# Side-chain replacements in an antibody Fv against a SnoaL-like protein

The target is a SnoaL-like domain-containing protein from Gammaproteobacteria: MDDLPTLIRRLTDLEAIRDLVRRYAHYVWQGQALNAVDLFAVDGLMDMGPDGVIKGRQNLRAIYAEKVGGDLLLHPFVHNHVIDYGPDDCGDVVEAAGTCYLDLRCVRDGQSLMGSGYYQDVYVREQGVWKFRSRKLNMCYLAKPVDGWL

The starting Fv, with heavy (HC) and light (LC) chains each numbered sequentially: VH: EVQLVESGAEVKKPGASVKVSCKASGYTSTIPTIHWVRQAPGQRLEWMGWILSLWLWTKYSQKFQDRVTITRDTSASTAYMELSSLRSEDTAIYYCARLRYRAIEKSGNYKLYYEAYWGQGTLVTVSS VL: QSALTQPASVSGSPGQSITISCTGTSSDDFGYTDVSWFQQHPGKAPKLMLYDDSNRASGVSSRFSGSKSGNTASLTISGLQAEDEADYYCSSEPGPLELVFGGGTKLTVL

The predicted pose of the binder on its target:
């Protein structure tokens, strides 16, 4: 039977991980992309599928600093966040995984696009703070509304 | 397998522009990220720039940024490189290439692999 | 822009081993950790030989090996053959949107 401090740690960790994905989406909505990058661990990565991998927070900052306020307007809606919190070790949980579902509205070159996908996430506790170790974006579709899904 | 097919050779006069196309064919379901690299006769490879597949973000070499434009037509699985204000020293073979690290995720671990596909090259000759 | 420095040329006799170096600058770079190597014969597109510092691409002979220590990557070709005569380029992705090639090394097999 878990003691009360262990249960409180589990609940606060789960809430911190849920807040992590919400803050990422919030910062993207607000055009605060560098704040979203700060949610990654130092060695964190973003896997953009066909567009490849960006390794490390420093590299993420470089691309976001160049592209923030560019030709993309992104409004992500995150939901159905499933979290796999640690193995059965009762001690200090320092790593977790999750799937965070995504709907996306965006404007690119004057065209409205809609899409759906999901992030495959790994979370790590870095200096007492939960961060993204990795996010893999799986865009199932991203299309003009009139083109459909298939 | 992804195959990159470039447009044919071009002869241009100084001051003109050239637009080289690069069509991804084969098993492509998503338009790949494309680099453009040129090589003048007897010279080293020079990276010119690239364009992301989904987001259409571009990055240009500082040497070419004032004269190069890289674009995509997502409906045709085709990338374009346009070089303006041509000079005789722009005579070169222009390659499109898919050169990106990709990750395979297994049980919370990532293993990187490298996709390396090159077009056949497009000779652009600039002469008066 | 970050630069990768290679020797202009290297030579060896059939059967020998040679090493081509590729050195990045530490003061100008923020992530030289992954190096690829390309072989180019005259008139042909480059061919990937190694990636991620030491991994051989599919179909590449085990005579080709790679390593990296600090800010210097190395390509080693053992048992040199006449067909190895080509230009060799290292490349890296020091930034997420930037690709850099070395100046190239001409390998001559004597």
């Amino acid at each position: 039977m878990d003691d009360l401090p262990t249960l409180i740690r589990r609940l606060t960790d789960l809430e911190a991980i849920r807040d992590l994905v919400r803050r990422y989406a919030h910062y993207v909505w607000q055009g605060q992309a560098l704040n979203a990058v700060d949610l990654f661990a130092v060695d964190g990565l973003m896997d953009m599928g066909p567009d490849g991998v960006i390794k490390g927070r420093q590299n993420l900052r470089a691309i976001y600093a160049e592209k923030v306020g560019g030709d993309l307007l992104l409004h992500p809606f995150v939901h159905n966040h499933v979290i796999d919190y640690g193995p059965d070790d009762c001690g200090d949980v320092v790593e977790a995984a999750g799937t965070c579902y995504l709907d996306l509205r965006c404007v690119r070159d004057g065209q409205s696009l809609m899409g759906s996908g999901y992030y495959q996430d790994v979370y790590v506790r870095e200096q007492g703070v939960w961060k993204f170790r990795s996010r893999k974006l799986n865009m199932c579709y991203l299309a003009k509304p009139v083109d459909g899904w298939l | 397998e992804v195959q990159l097919v470039e447009s044919g050779a071009e002869v241009k006069k100084p001051g003109a522009s050239v637009k080289v196309s690069c069509k991804a064919s084969g098993y492509t379901s998503t338009i790949p990220t494309i680099h453009w690299v040129r090589q003048a006769p007897g010279q080293r490879l020079e990276w010119m720039g690239w364009i992301l597949s989904l987001w259409l973000w571009t990055k240009y070499s500082q040497k070419f940024q004032d004269r190069v434009t890289i674009t995509r037509d997502t409906s045709a699985s085709t990338a374009y490189m346009e070089l303006s204000s041509l000079r005789s020293e722009d005579t070169a073979i222009y390659y499109c290439a898919r050169l990106r690290y990709r990750a395979i995720e297994k049980s919370g671990n990532y293993k990187l692999y490298y996709e390396a596909y090159w077009g056949q090259g497009t000779l652009v000759t600039v002469s008066s | 822009q970050s630069a990768l420095t290679q020797p202009a040329s290297v030579s060896g006799s059939p059967g020998q081993s040679i090493t081509i170096s590729c050195t990045g600058t530490s003061s100008d770079d923020f992530g030289y950790t992954d190096v690829s190597w390309f072989q180019q014969h005259p008139g042909k597109a480059p061919k990937l030989m190694l990636y991620d510092d030491s991994n051989r691409a599919s179909g590449v002979s085990s005579r080709f090996s790679g390593s990296k220590s600090g800010n210097t990557a190395s390509l080693t070709i053992s048992g040199l053959q006449a067909e190895d005569e080509a230009d060799y380029y290292c490349s890296s992705e020091p930034g997420p949107l930037e690709l850099v090639f070395g100046g190239g090394t001409k390998l001559t097999v004597l």

All structures and binding outcomes here are computational estimates, and none has been measured.

## Around target K55

The first design makes the replacement LC D34->Q, at an aspartate that forms a salt bridge with target K55. Predicted binding is reduced. No reliable bound arrangement emerges, suggesting that the starting interface depends on this charge pair.

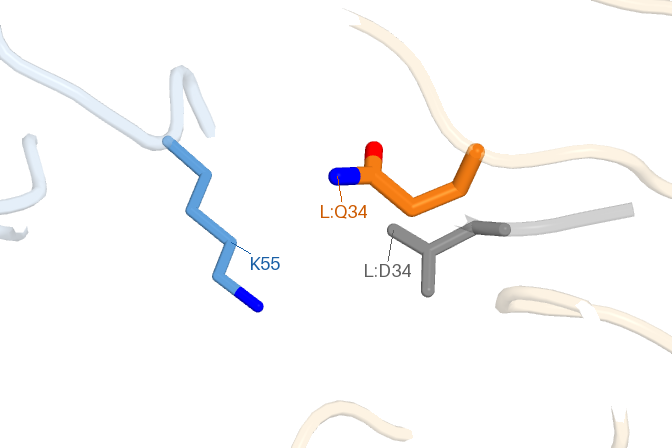
LC D34->Q beside target K55, with the old side chain gray, the new one orange and target residues blue. Here and below, any dashes link polar atoms that lie close in one sampled model; the discussion ignores those that don't recur across predictions.

HC L112->A shortens a CDR-H3 leucine that rests against target K55. The design ranks worse than the start, which remains the template. Its docking is uncertain, perhaps because alanine covers too little of the lysine's hydrocarbon stem.

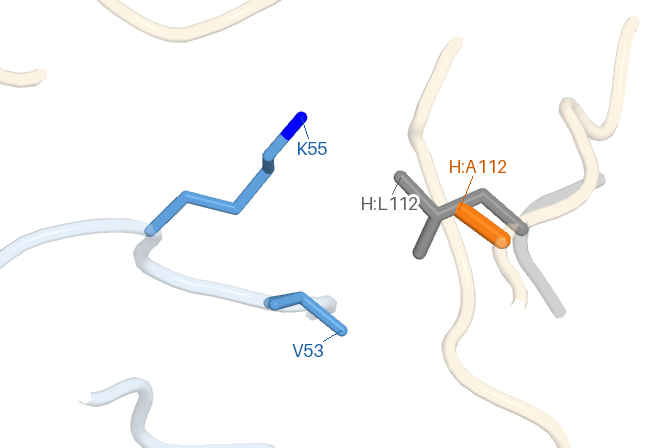
HC L112->A with target V53 and K55.

LC D34->S puts a small polar residue in place of the salt-bridge partner of target K55. The result is a poorer predicted binder. Again the binding geometry is unresolved, and serine, like glutamine, lacks the charge that seems to steady this template.

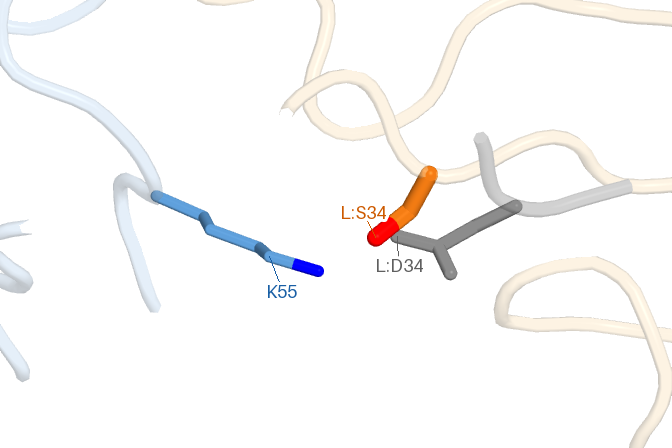
LC D34->S next to target K55.

## The target's I63 helix and V53 strand

LC L97->F enlarges a CDR-L3 residue that touches target I63. The modelled interface improves, and this design becomes the template. The ring reaches target M48 and I54 as well as I63, while HC T33, S53 and R100 gain hydrogen bonds to target D51 or G49. Fuller coverage of this hydrophobic patch may help seat the heavy-chain loops.

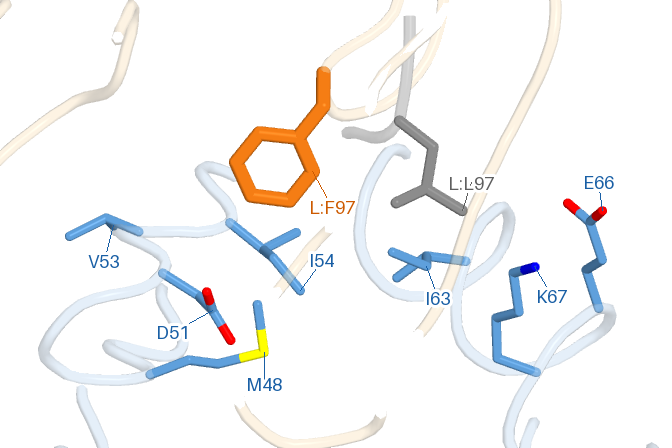
LC L97->F among target residues including M48, I54 and I63.

HC Y101->F removes the hydroxyl from a tyrosine that lies against target V53 and K55 and pairs its backbone with the valine's. This design is inferior by the score. The backbone bond survives, but the packing goes, and HC T33 and R100 also lose contacts, although HC R102 gains a hydrogen bond. A shift of the loop may be responsible.

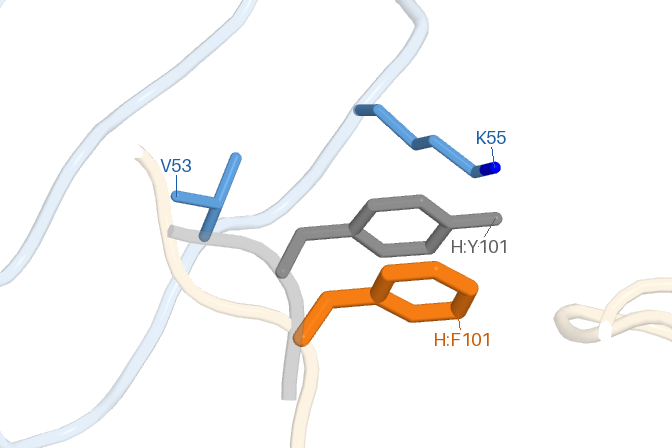
HC Y101->F alongside target V53 and K55.

LC D34->E lengthens the acid paired with target K55. Predicted binding is essentially unchanged, so the template keeps aspartate. Glutamate forms the same salt bridge, which apparently accommodates either length.

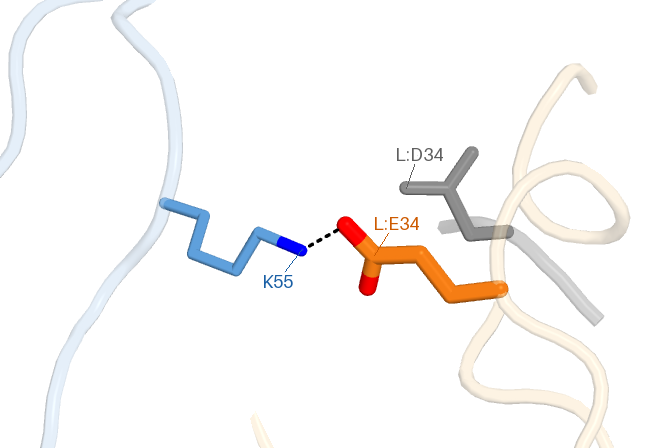
LC D34->E facing target K55.

## The hydrophobic patches and target D51

HC L52->M and HC W55->F come together in CDR-H2, where the leucine touches target D51 and the tryptophan meets target L72, L74, L104 and L142. The design ranks better, and both replacements are carried forward. Methionine stays against target D51, while phenylalanine exchanges target L72 for C106. Elsewhere, HC P32 gains contact with target P50, and HC W57 leaves target I63. The smaller ring may fit the leucine cluster more easily, but neither replacement can be credited alone.

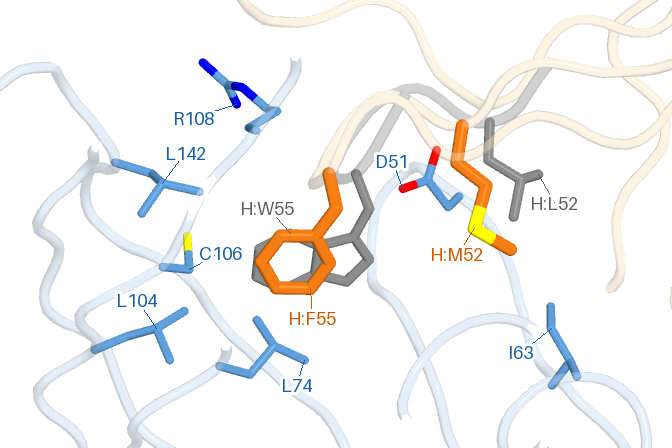
HC L52->M and HC W55->F with target residues including D51, L74, L104, C106 and L142.

LC D34->L and LC F97->L alter the partner of target K55 and the ring lying on target I54 and I63. The design ranks level with the template and is not adopted. LC L34 only grazes the lysine, LC L97 has no consistent contact, and HC W57 takes over from HC W50 at target I63. The contacts do not explain why these losses cost so little, but neither the salt bridge nor the ring appears essential in this template.

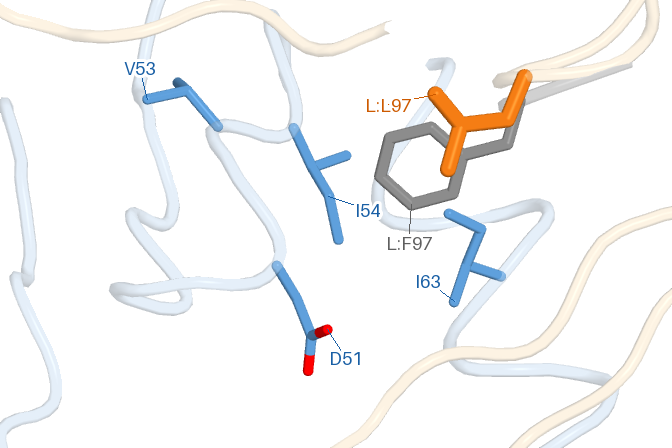
LC F97->L near target D51, V53, I54 and I63.

HC T33->L replaces a CDR-H1 threonine that hydrogen-bonds to target D51 through both backbone and side chain. This is a better predicted binder and the new template. Leucine retains the backbone bond and lies against the aspartate, so added packing plausibly outweighs the lost hydroxyl.

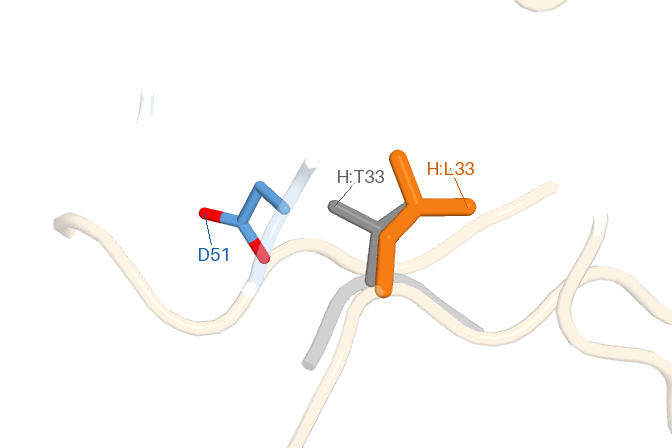
HC T33->L beside target D51.

## Target L45, K67 and R108

HC T58->N changes a residue whose backbone bonds to target K67, while HC L112->T changes one touching target L45, V53 and K55. Predicted binding holds steady, and the template stands. The backbone bond persists, as it needs no particular side chain. HC T112 touches only target K55, and HC R100 and Y110 lose some packing, possibly offset by a new contact between HC M52 and target M48.

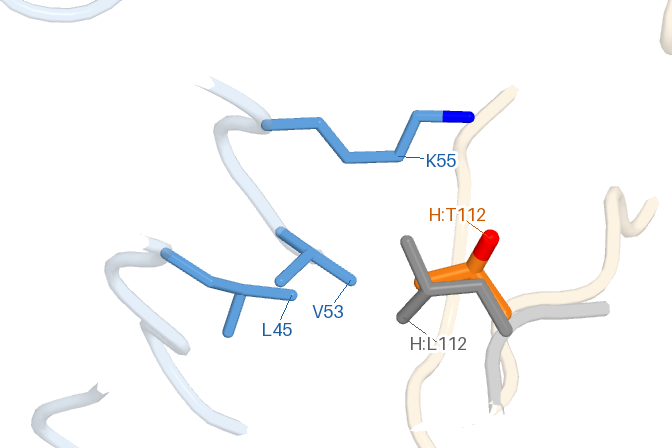
HC L112->T with target L45, V53 and K55.

The next design combines HC P32->R, at a proline that skims target P50 and D51, with HC L112->F, at the leucine spanning target L45, V53 and K55. The modelled interface deteriorates. Arginine settles against target P50, and phenylalanine keeps target L45 and K55 but loses V53. Added bulk at either site could be the cause.

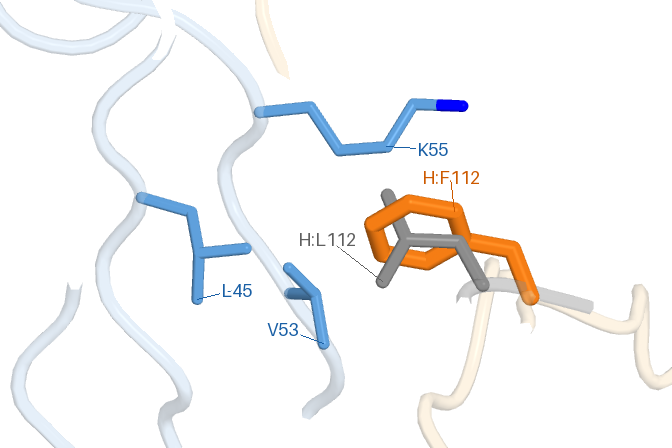
HC L112->F with target L45, V53 and K55.

HC L56->A trims a leucine resting on target R108. The ranking is about the same, and leucine is retained. Alanine still reaches the arginine, suggesting that the longer side chain adds little. HC S53 loses a hydrogen bond to target D51 as HC R100 gains one to target G49.

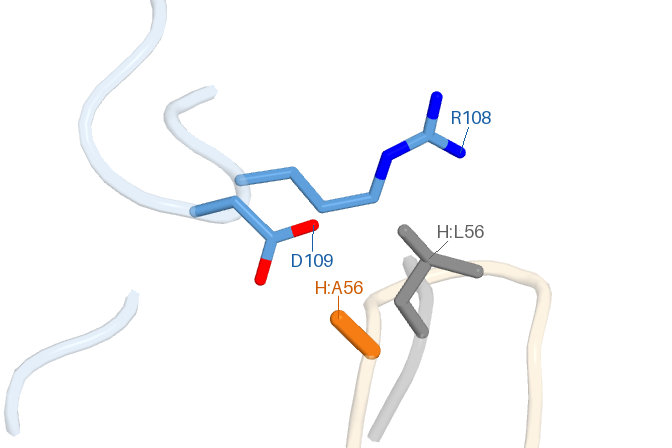
HC L56->A near target R108 and D109.

## The target's N59 helix and P50 loop

LC P96->S replaces a proline that sits on target N59, A62 and I63. The design is equivalent by the score, leaving the template as it is. Serine keeps the latter two contacts, and a new backbone hydrogen bond from LC G95 to target N59 may compensate for the lost one.

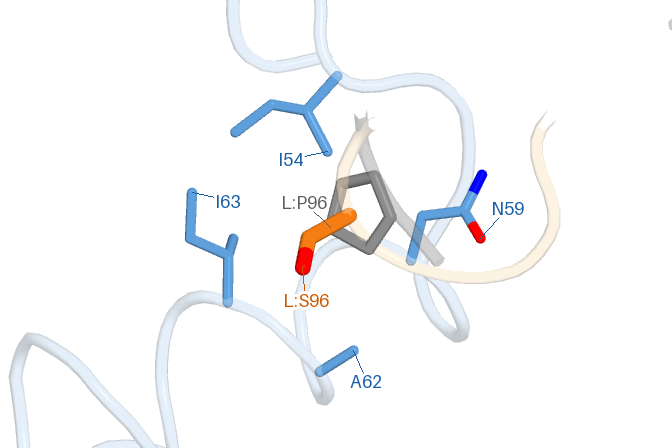
LC P96->S with target I54, N59, A62 and I63.

HC P32->G removes the proline ring that only brushes target P50 and D51. Predicted binding is improved, and glycine enters the template. Its contact is just as marginal, so direct interactions offer no explanation. A freer backbone may let neighboring HC L33 settle against the target loop.

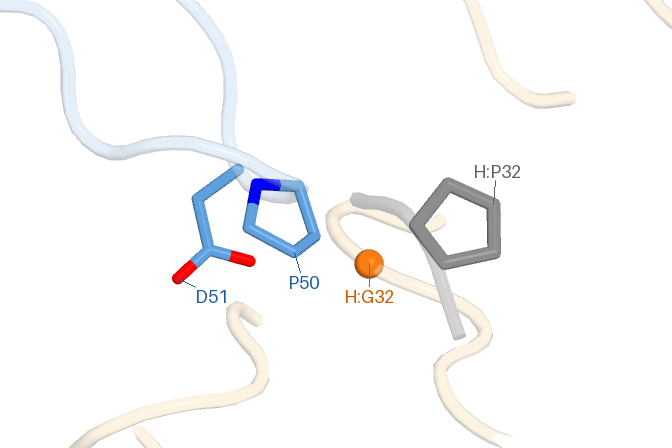
HC P32->G beside target P50 and D51.

HC Y101->D is paired with LC D34->E. The tyrosine bonds backbone to backbone with target V53 and leans on target K55, while LC D34 has no lasting contact in this template. The design ranks about equally, and neither replacement is kept. HC D101 loses both interactions and only grazes target G52, and HC T30, R100 and L112 shed some packing. Gains elsewhere may balance this: LC E34 forms a salt bridge with target K55, LC F97 reaches target G52 and V53, and HC R98 bonds to target P50.

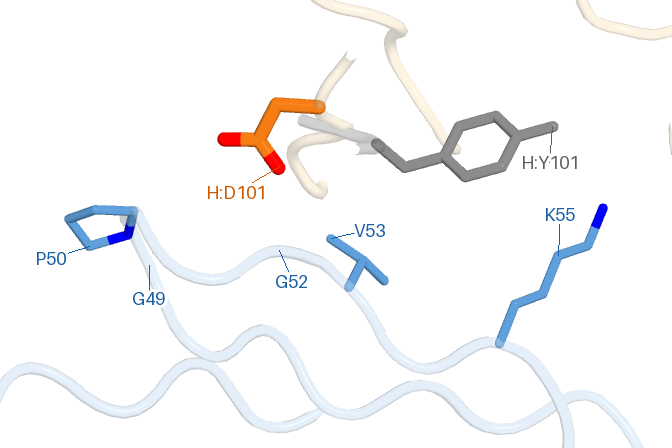
HC Y101->D with target G49, P50, G52, V53 and K55.

## The whole interface

The best design carries HC P32->G, HC T33->L, HC L52->M, HC W55->F and LC L97->F. It ranks far better than the start, and its interface is predicted with confidence.

Its sequence is: VH: EVQLVESGAEVKKPGASVKVSCKASGYTSTIGLIHWVRQAPGQRLEWMGWIMSLFLWTKYSQKFQDRVTITRDTSASTAYMELSSLRSEDTAIYYCARLRYRAIEKSGNYKLYYEAYWGQGTLVTVSS VL: QSALTQPASVSGSPGQSITISCTGTSSDDFGYTDVSWFQQHPGKAPKLMLYDDSNRASGVSSRFSGSKSGNTASLTISGLQAEDEADYYCSSEPGPFELVFGGGTKLTVL

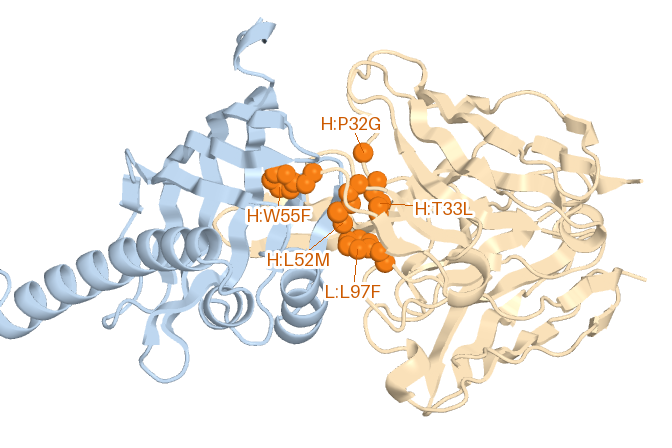
The final complex, with the target pale blue, the binder pale orange and side chains that differ from the start as orange spheres.

The predictions favor a binder that grips the target's P50 loop and adjoining strand through backbone hydrogen bonds from HC positions 33, 53, 54 and 101, with glycine at HC 32 and leucine at HC 33. They also favor hydrophobic coverage nearby. HC F55, introduced together with HC M52, occupies the target's leucine cluster, HC W50 and W57 cover target I63, LC F97 meets target I54, and the medium-sized HC L112 spans target L45, V53 and K55. HC K59 adds a salt bridge to target E66, though its importance is untested.

An acid of either length at LC 34 is the safer choice opposite target K55, although it appears dispensable once other parts of the interface change. HC 56 and LC 96 tolerate small residues. The predictions argue against alanine at HC 112, phenylalanine at HC 101, bulky residues at HC 32 and HC 112 together, and glutamine or serine at LC 34 in the starting interface.